User: The target is a DUF7683 domain-containing protein from a Pyrinomonadaceae bacterium.

Target sequence: MSNSQITETISATPGVALVERVMTVFDNETERLVTEYPLDSFDLKDFKHQFAVTDDDDPLMYNVYPVAPKDGGFVSKYLNGEVVFDFDKNAYFIECYDAG

Starting minibinder sequence: MLEERFRELERRRERLRGLSRAIQPLLARLVRRAIKFGAGAEDPENARKYERALDKLEEALDAVVAGASEEAVEEIVN

Co-folded model of the target and the binder:
């Protein structure tokens, strides 16, 4: 019966190094990925609060979430360079990649 | 209905995250498309595009489970 303990251990460290947290930049006209930026020091709790992510839907925030103009200032705090948002040209998304 | 379908397809995508890193960006393109059209789904044309994006996402997920190549998945996405 020790197998169930292994499952609990795996779920005990959400947002750990198994994933890469990024903001993607998507061209509105071509629908192609322009670039992506790593989110430095990603804080799961703060991002879930900002993007209204519920534990019932996406407890580890693994899904794709659009960055609206109101979210730009928040996200900028986690970007290592100066990113100038241009929502007319681009769509921006919070995404999560498998780091394996 | 479509929102419930989208959430289920996203759960399927999440379960497949560890299977192919090369395919993850392709699947995300369909997800981004679904988000875009779903946001405007009160317009019947956007609602149709939303449903089509979900159809393609499901097809792409089925293909990944079946062992499809990155090229085969990209064909579905385009």

Expert: Every structure and binding verdict here comes from a computed prediction, not a measurement.

User: Is any binding penalty predicted from Arg21Tyr/Lys36Asn?

Expert: Yes, a penalty. Both swaps remove a positive charge from the binder's second helix. Neither the starting design nor this variant settles into a reliable pose, so there are no contacts to explain the decline. The starting sequence remains the working design.

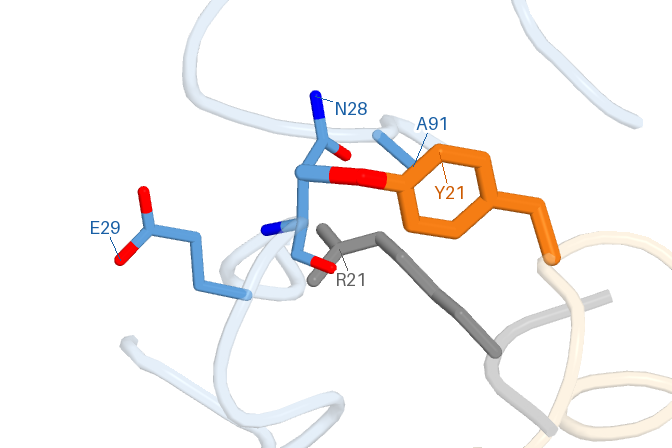
Arg21Tyr near target Asn28, Glu29 and Ala91, with the old binder overlaid on the new pose, the old side chain gray, the new one orange and target residues blue. Each close-up shows one of several predicted models, with close polar atoms joined by dashes; only those that persist from model to model count as bonds in the text.

User: Could Glu14Asn boost the binder's predicted affinity?

Expert: Yes, it likely boosts binding. A well-defined pose now appears, with Asn14, in the first helix, resting against target Tyr62 and hydrogen bonding to target Asn63. The target's acidic Asp58 is nearby, so a neutral amide may fit where glutamate was repelled, though there is no dependable earlier pose to compare. Asn14 joins the working design.

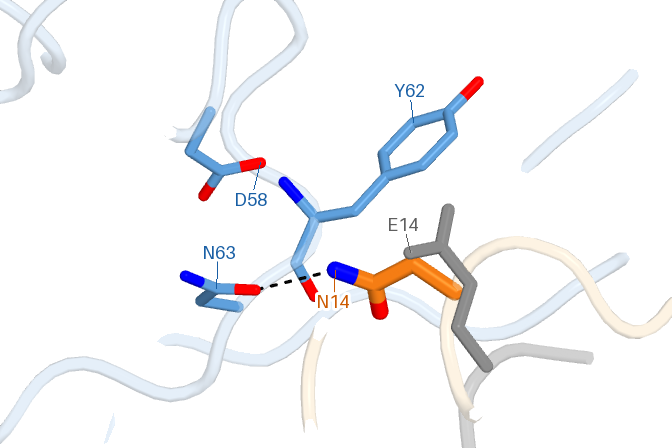
Glu14Asn with target Asp58, Tyr62 and Asn63.

User: Sort Arg33Leu into one of three bins: stronger binder, weaker binder or no change.

Expert: Stronger binder, by a large predicted margin. Arg33, in the second helix, has no consistent contact with the target, whereas leucine nestles against target Phe26 and Glu31. A compact hydrophobic side chain probably covers that aromatic ring better than a long, flexible, charged one. Leu33 is carried forward.

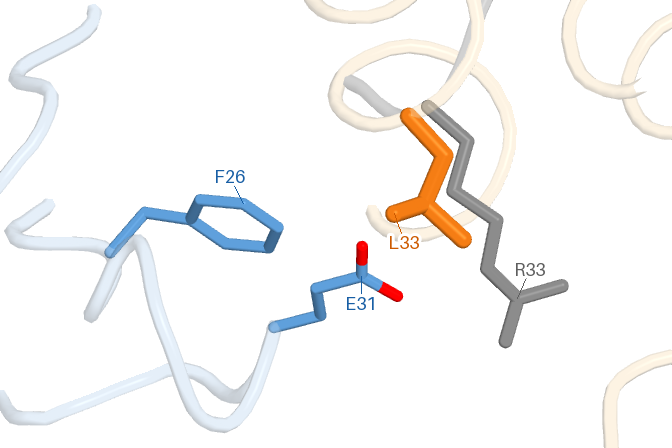
Arg33Leu with target Phe26 and Glu31.

User: Would you keep the Arg13Lys/Gln24Lys variant or drop it?

Expert: Drop it; predicted binding suffers badly. In the first helix, Arg13 skims target Tyr62, Asn63 and Val64, while Lys13 only grazes target Cys96. In the second, Gln24 lies against target Tyr97 and Asp98 and hydrogen bonds to the Asp98 backbone. Lysine keeps that bond and the Tyr97 contact but no longer fits against Asp98, which binder Arg17 now touches. These modest differences don't fully explain so large a loss, and either swap could be responsible.

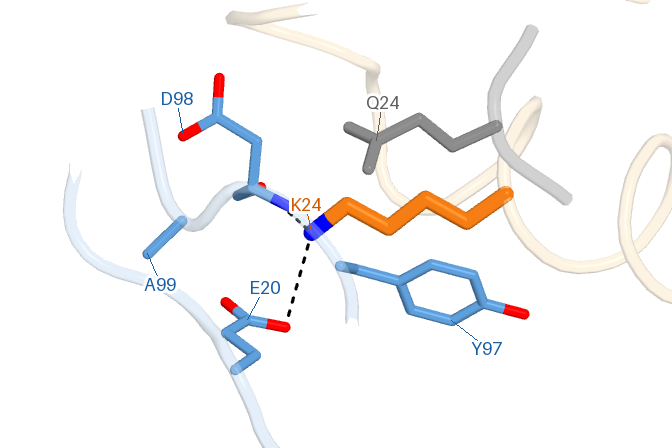
Gln24Lys with target Glu20, Tyr97, Asp98 and Ala99.

User: How does Gly18Lys look for binding?

Expert: Poor; modelled binding deteriorates sharply. Gly18 sits in the loop between the first two helices, where its backbone hydrogen bonds to target Asp98. Lysine preserves the bond and adds side-chain contact with Asp98, but the pose shifts. Binder Arg17 gains a hydrogen bond to the target's Cys96 backbone, while binder Gln24 loses its hold on Asp98 and binder Arg32 loses its salt bridge to target Glu95. The loop may need glycine's small size or backbone freedom to seat the next helix, so Gly18 stays.

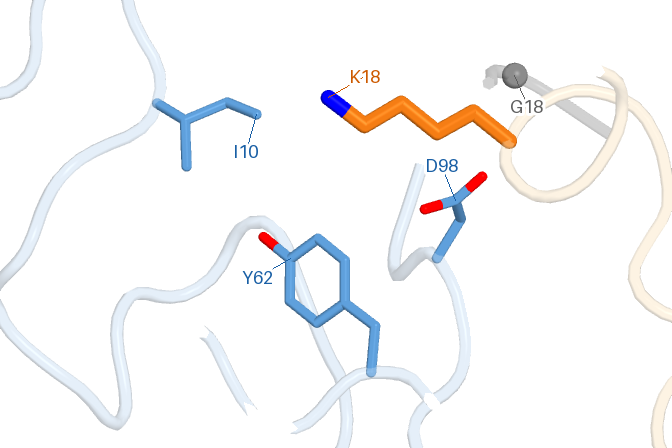
Gly18Lys with target Ile10, Tyr62 and Asp98.

User: Does Lys36Phe/Phe37Tyr carry a binding penalty?

Expert: None; it's a predicted bonus. Lys36, in the second helix, forms a salt bridge with target Glu31 and a hydrogen bond to the target's Asn28 backbone. Phenylalanine trades these for packing against target Phe26, Asn28 and Glu31. Next door, Phe37 only brushes Glu31, whereas tyrosine presses against it and adds a hydrogen bond, something its hydroxyl makes possible. Binder Leu33 loses its own Glu31 contact. This variant can't divide the credit, and both swaps enter the working design.

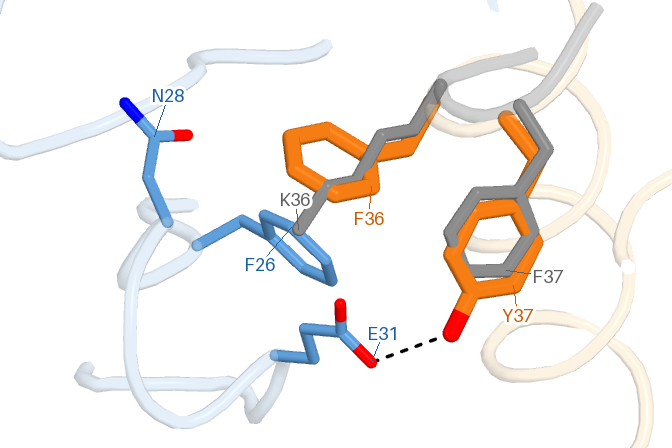
Lys36Phe/Phe37Tyr with target Phe26, Asn28 and Glu31.

User: Could Asn14Ile/Leu33Val strengthen binding?

Expert: No, predicted binding stays level. Ile14 touches target Tyr62 and Asn63 without asparagine's hydrogen bond, and Val33 still reaches target Phe26. Binder Arg17 gains packing against target Asp98, while binder Arg11, Arg13 and Phe36 lose interactions with target Asp57, Tyr62 and Glu31, respectively. Unless the swaps offset each other, the hydrogen bond at 14 seems dispensable and a smaller hydrophobic residue suffices at 33. The working design is unchanged.

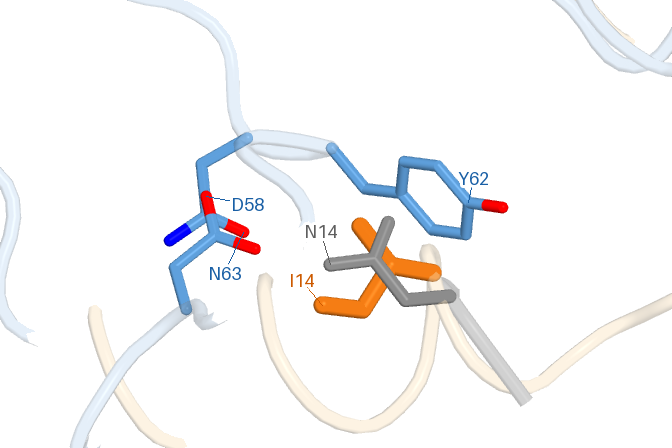
Asn14Ile with target Asp58, Tyr62 and Asn63.

User: Stronger, weaker or no change: where does Glu10Phe/Asn14Asp/Ile35Tyr/Tyr37Asn belong?

Expert: Much weaker, as predicted. In the first helix, Phe10 spreads over target Asp58, Tyr62 and Asn63 but lacks glutamate's hydrogen bond to the target's Val64 backbone. Asp14 gives up the bond to Asn63 and puts a negative charge beside Asp58. In the second helix, Ile35 fits against target Val64, Pro66 and Phe93, of which the bulkier tyrosine retains only Pro66, and Asn37 no longer reaches target Glu31.

The pose shifts, and despite some new contacts, binder Arg17 and Gln24 lose their bonds to target Asp98. Charge repulsion and poorer packing are both plausible causes, but no swap is isolated. None is kept.

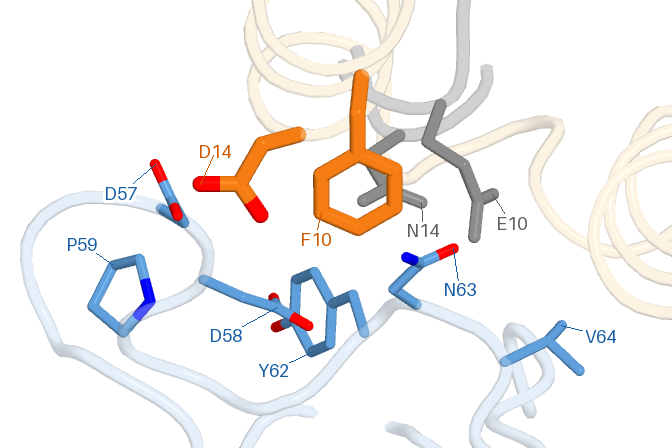
Glu10Phe/Asn14Asp with target Asp57, Asp58, Pro59, Tyr62, Asn63 and Val64.

User: Keep or drop Met1Ser?

Expert: Keep it; computed binding improves. Neither residue at the binder's N-terminus makes lasting contact with the target, so the interface doesn't explain the gain. Ser1 goes into the working design.

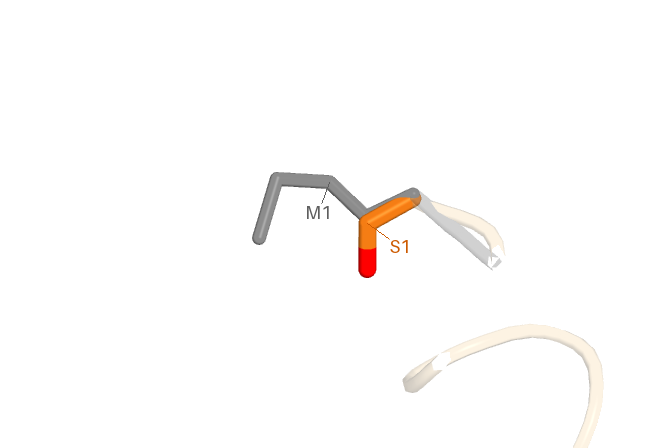
Met1Ser, with no target residue close enough to draw.

User: What is the binding outlook for Arg11Lys?

Expert: Unremarkable, with predicted binding unchanged. Both side chains extend from the first helix and only graze target Asp57. The swap preserves a positive charge near that acidic loop, and so light a contact probably depends little on shape. Arg11 stays in the working design.

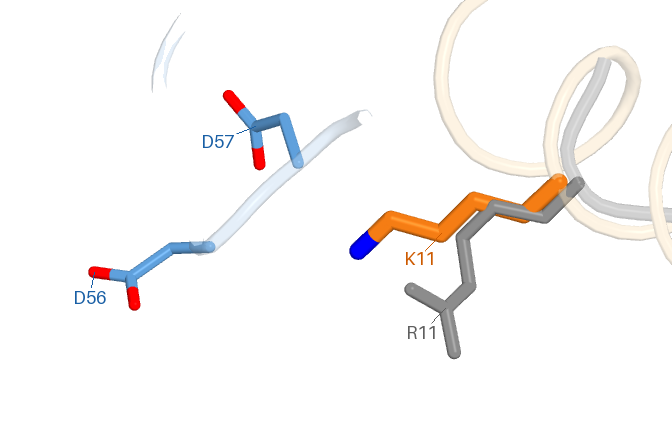
Arg11Lys with target Asp56 and Asp57.

User: Any binding penalty from Arg17Leu?

Expert: Yes, a large predicted penalty. Arg17, in the binder's loop, forms a salt bridge with target Asp98. Leucine can't pair with that charge and leans on target Tyr62 instead. Binder Arg29 also loses a hydrogen bond to the target's Glu31 backbone. The salt bridge likely anchors the loop in a way that hydrophobic contact can't replace, and Arg17 is retained.

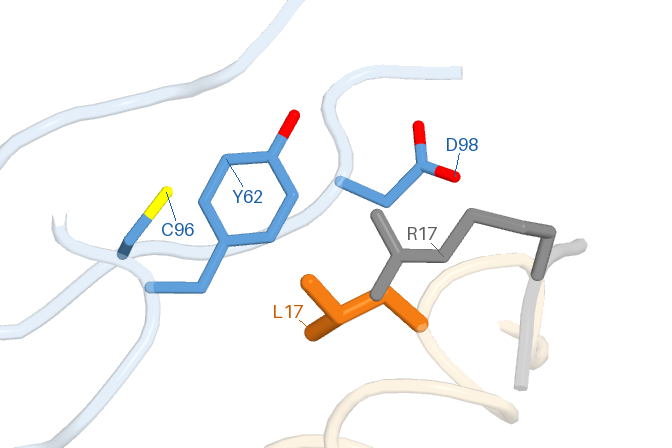
Arg17Leu with target Tyr62, Cys96 and Asp98.

User: Might Val31Ile raise the affinity?

Expert: No, modelled binding stays level. Valine and isoleucine at this spot in the second helix both sit against target Val64. The extra carbon finds no new partner, which may be why it adds nothing. The working design keeps Val31.

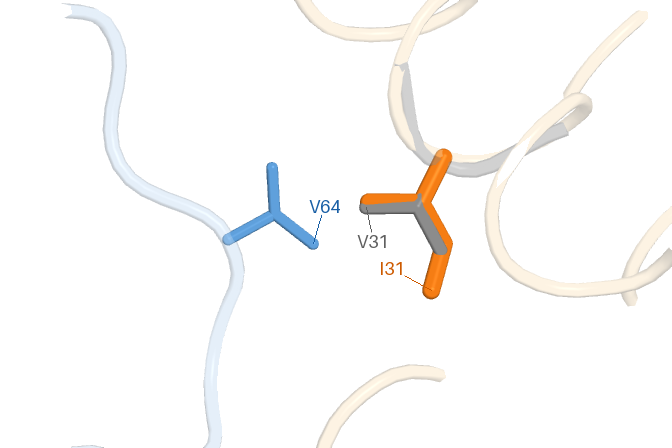
Val31Ile with target Val64.

User: Which bin does Phe36His fall into: stronger, weaker or no change?

Expert: No predicted change. Histidine lies against target Phe26, Asn28 and Glu31 just as phenylalanine does, and binder Arg17 picks up contact with target Tyr62. This partly polar patch appears to accept a polar ring as readily as a hydrophobic one. Phe36 stays.

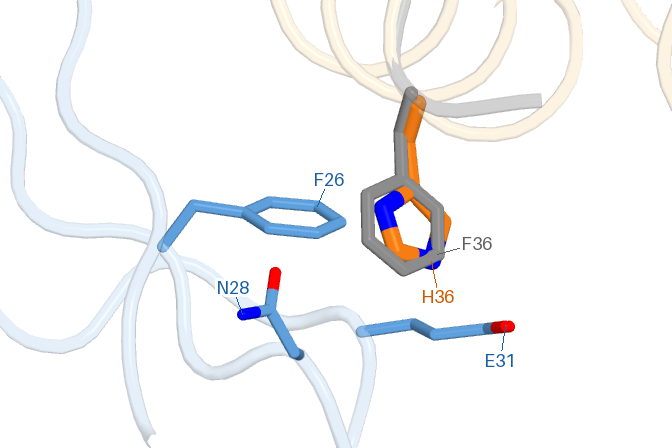
Phe36His with target Phe26, Asn28 and Glu31.

User: Would you keep or drop Glu10Gln/Arg11Lys/Pro25Glu/Arg29His?

Expert: Keep it; predicted binding improves. Gln10 retains the contact with target Asn63 and the hydrogen bond to the Val64 backbone while shedding a negative charge. Lys11 brushes target Asp56 as well as Asp57. In the second helix, Pro25 has no steady partner, whereas Glu25 meets target Tyr97, albeit close to the like-charged target Glu36. His29 gives up arginine's hydrogen bond to the target's Glu31 backbone but also ends a close approach to the target's positive Arg32. Binder Arg21 gains salt bridges to target Glu20 and Glu36, and binder Arg17 adds packing against target Asp98.

Replacing proline may regularize the helix, and the new salt bridges may help. Arg11Lys was neutral alone, but the other swaps can't be separated. All four are carried forward.

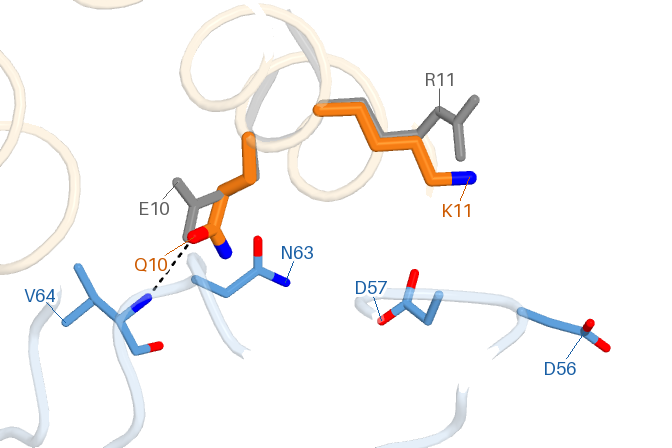
Glu10Gln/Arg11Lys with target Asp56, Asp57, Asn63 and Val64.

User: How does Gln24Leu/Ile35Phe look for binding?

Expert: Poor; predicted binding falls steeply, and no reliable pose remains. Leucine has no polar side-chain group to replace Gln24's hydrogen bond to the target's Asp98 backbone. Phenylalanine may be too bulky for Ile35's place against target Val64, Pro66 and Phe93. With two swaps and no trustworthy structure, both explanations are tentative. Neither swap is kept.

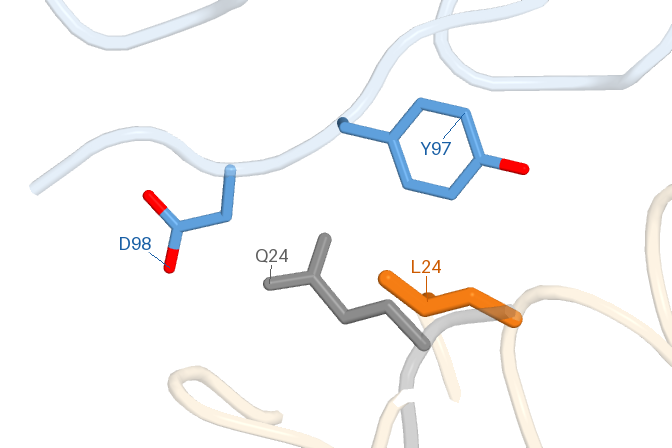
Gln24Leu with target Tyr97 and Asp98, the variant superimposed on the earlier design's pose.

User: Is there a binding cost to Phe36Lys?

Expert: None predicted, and no bonus either. Lysine exchanges the ring's packing for its original salt bridge to target Glu31 and hydrogen bond to the Asn28 backbone. Binder Leu33 regains contact with Glu31, while binder Arg32 loses packing against target Glu95. Polar bonds and ring packing seem about equally useful here. That suggests Tyr37 drove the earlier gain from Lys36Phe/Phe37Tyr, although other positions have changed since. Phe36 remains in the working design.

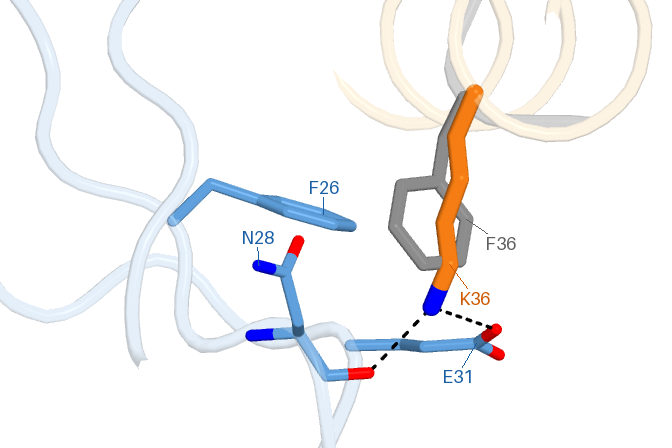
Phe36Lys with target Phe26, Asn28 and Glu31.

User: Could Arg13Glu/Asn14Leu/Arg32His/Phe36Val boost binding?

Expert: No, binding is expected to weaken greatly. Glu13 loses arginine's hydrogen bond to the target's Tyr62 backbone, and Leu14 touches Tyr62 without bonding to target Asn63. Arg32, in the second helix, lies across target Phe26, Phe93 and Glu95, with a salt bridge to Glu95 and a hydrogen bond to target Tyr97. Histidine keeps the packing, but its only polar link is a hydrogen bond to Glu95. Val36 merely skims target Phe26, Ala91 and Phe93.

Binder Gln10 also loses its bond to target Val64, and binder Ala28 its contact with Tyr97. Removing two arginines from an acidic interface plausibly hurts, but the blame can't be pinned on any one swap. The working design stands.

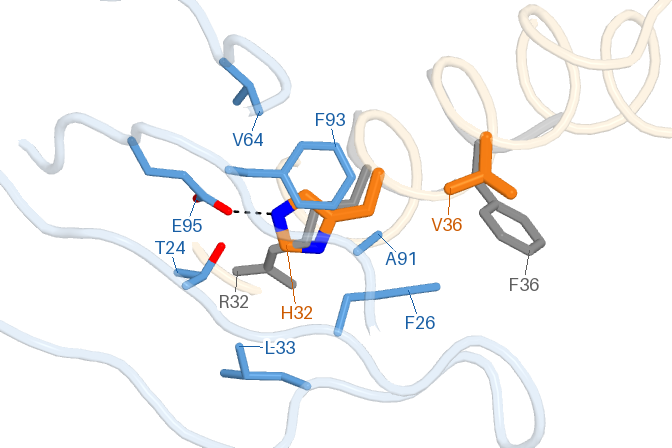
Arg32His/Phe36Val with target Thr24, Phe26, Leu33, Val64, Ala91, Phe93 and Glu95.

User: Is Gln10Met stronger, weaker or no change?

Expert: No change in predicted binding. Methionine keeps the contact with target Asn63 but loses the hydrogen bond to the Val64 backbone. Binder Arg17 and His29 gain contacts with target Tyr62 and Arg32, respectively. Either the bond matters little or the new packing compensates. Gln10 stays.

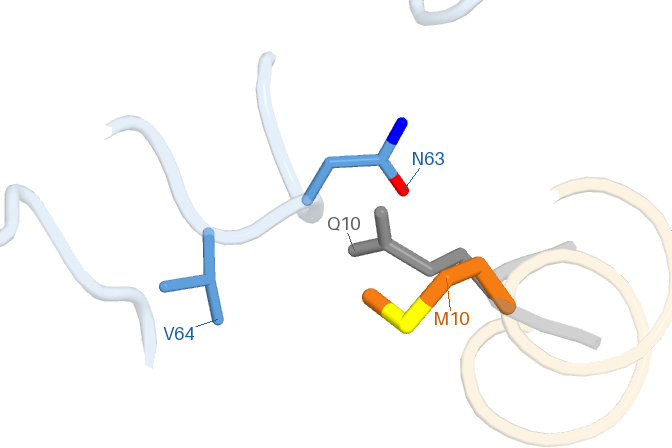
Gln10Met with target Asn63 and Val64.

User: Which design comes out best overall?

Expert: The one carrying Met1Ser/Glu10Gln/Arg11Lys/Glu14Asn/Pro25Glu/Arg29His/Arg33Leu/Lys36Phe/Phe37Tyr. It has a confidently modelled interface and is predicted to bind far better than the starting design.

Final sequence: SLEERFRELQKRRNRLRGLSRAIQELLAHLVRLAIFYGAGAEDPENARKYERALDKLEEALDAVVAGASEEAVEEIVN

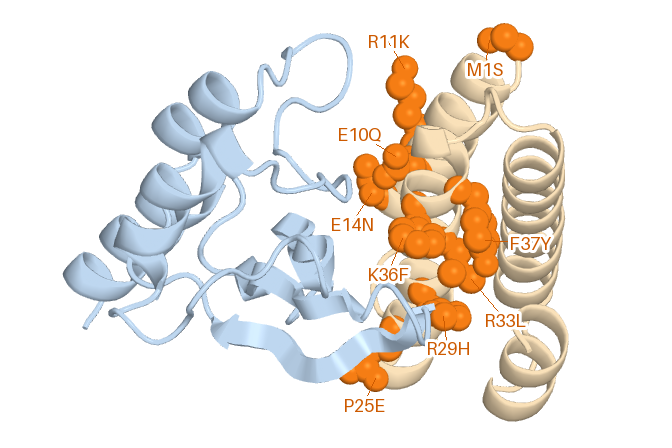
The final complex, with the target pale blue, the binder pale orange and the side chains that differ from the start shown as orange spheres.

User: What does this target want from a binder?

Expert: The predictions favor positive charges facing its acidic residues, together with snug hydrophobic packing. Single swaps give the clearest support to Arg17 and Gly18 at target Asp98, a hydrophobic residue at 33 against target Phe26, and a neutral residue at 14 beside target Tyr62 and Asn63.

Evidence from combined swaps is less certain. It favors Gln24 at the target's Asp98 backbone, Arg32 bridging target Glu95 and Tyr97, Ile35 against target Val64, Pro66 and Phe93, Tyr37 bonding to target Glu31, and Arg13 at the target's Tyr62 backbone. The final model also pairs binder Arg21 with target Glu20 and Glu36, and binder Arg7, never varied, with target Asp57.

There is latitude at binder positions 10 (glutamine or methionine), 11 (arginine or lysine), 31 (valine or isoleucine) and 36 (phenylalanine, histidine or lysine). The predictions argue against removing the charge at 17, putting a long side chain at 18 or an acid at 14, and, more tentatively, placing an aromatic ring at 35.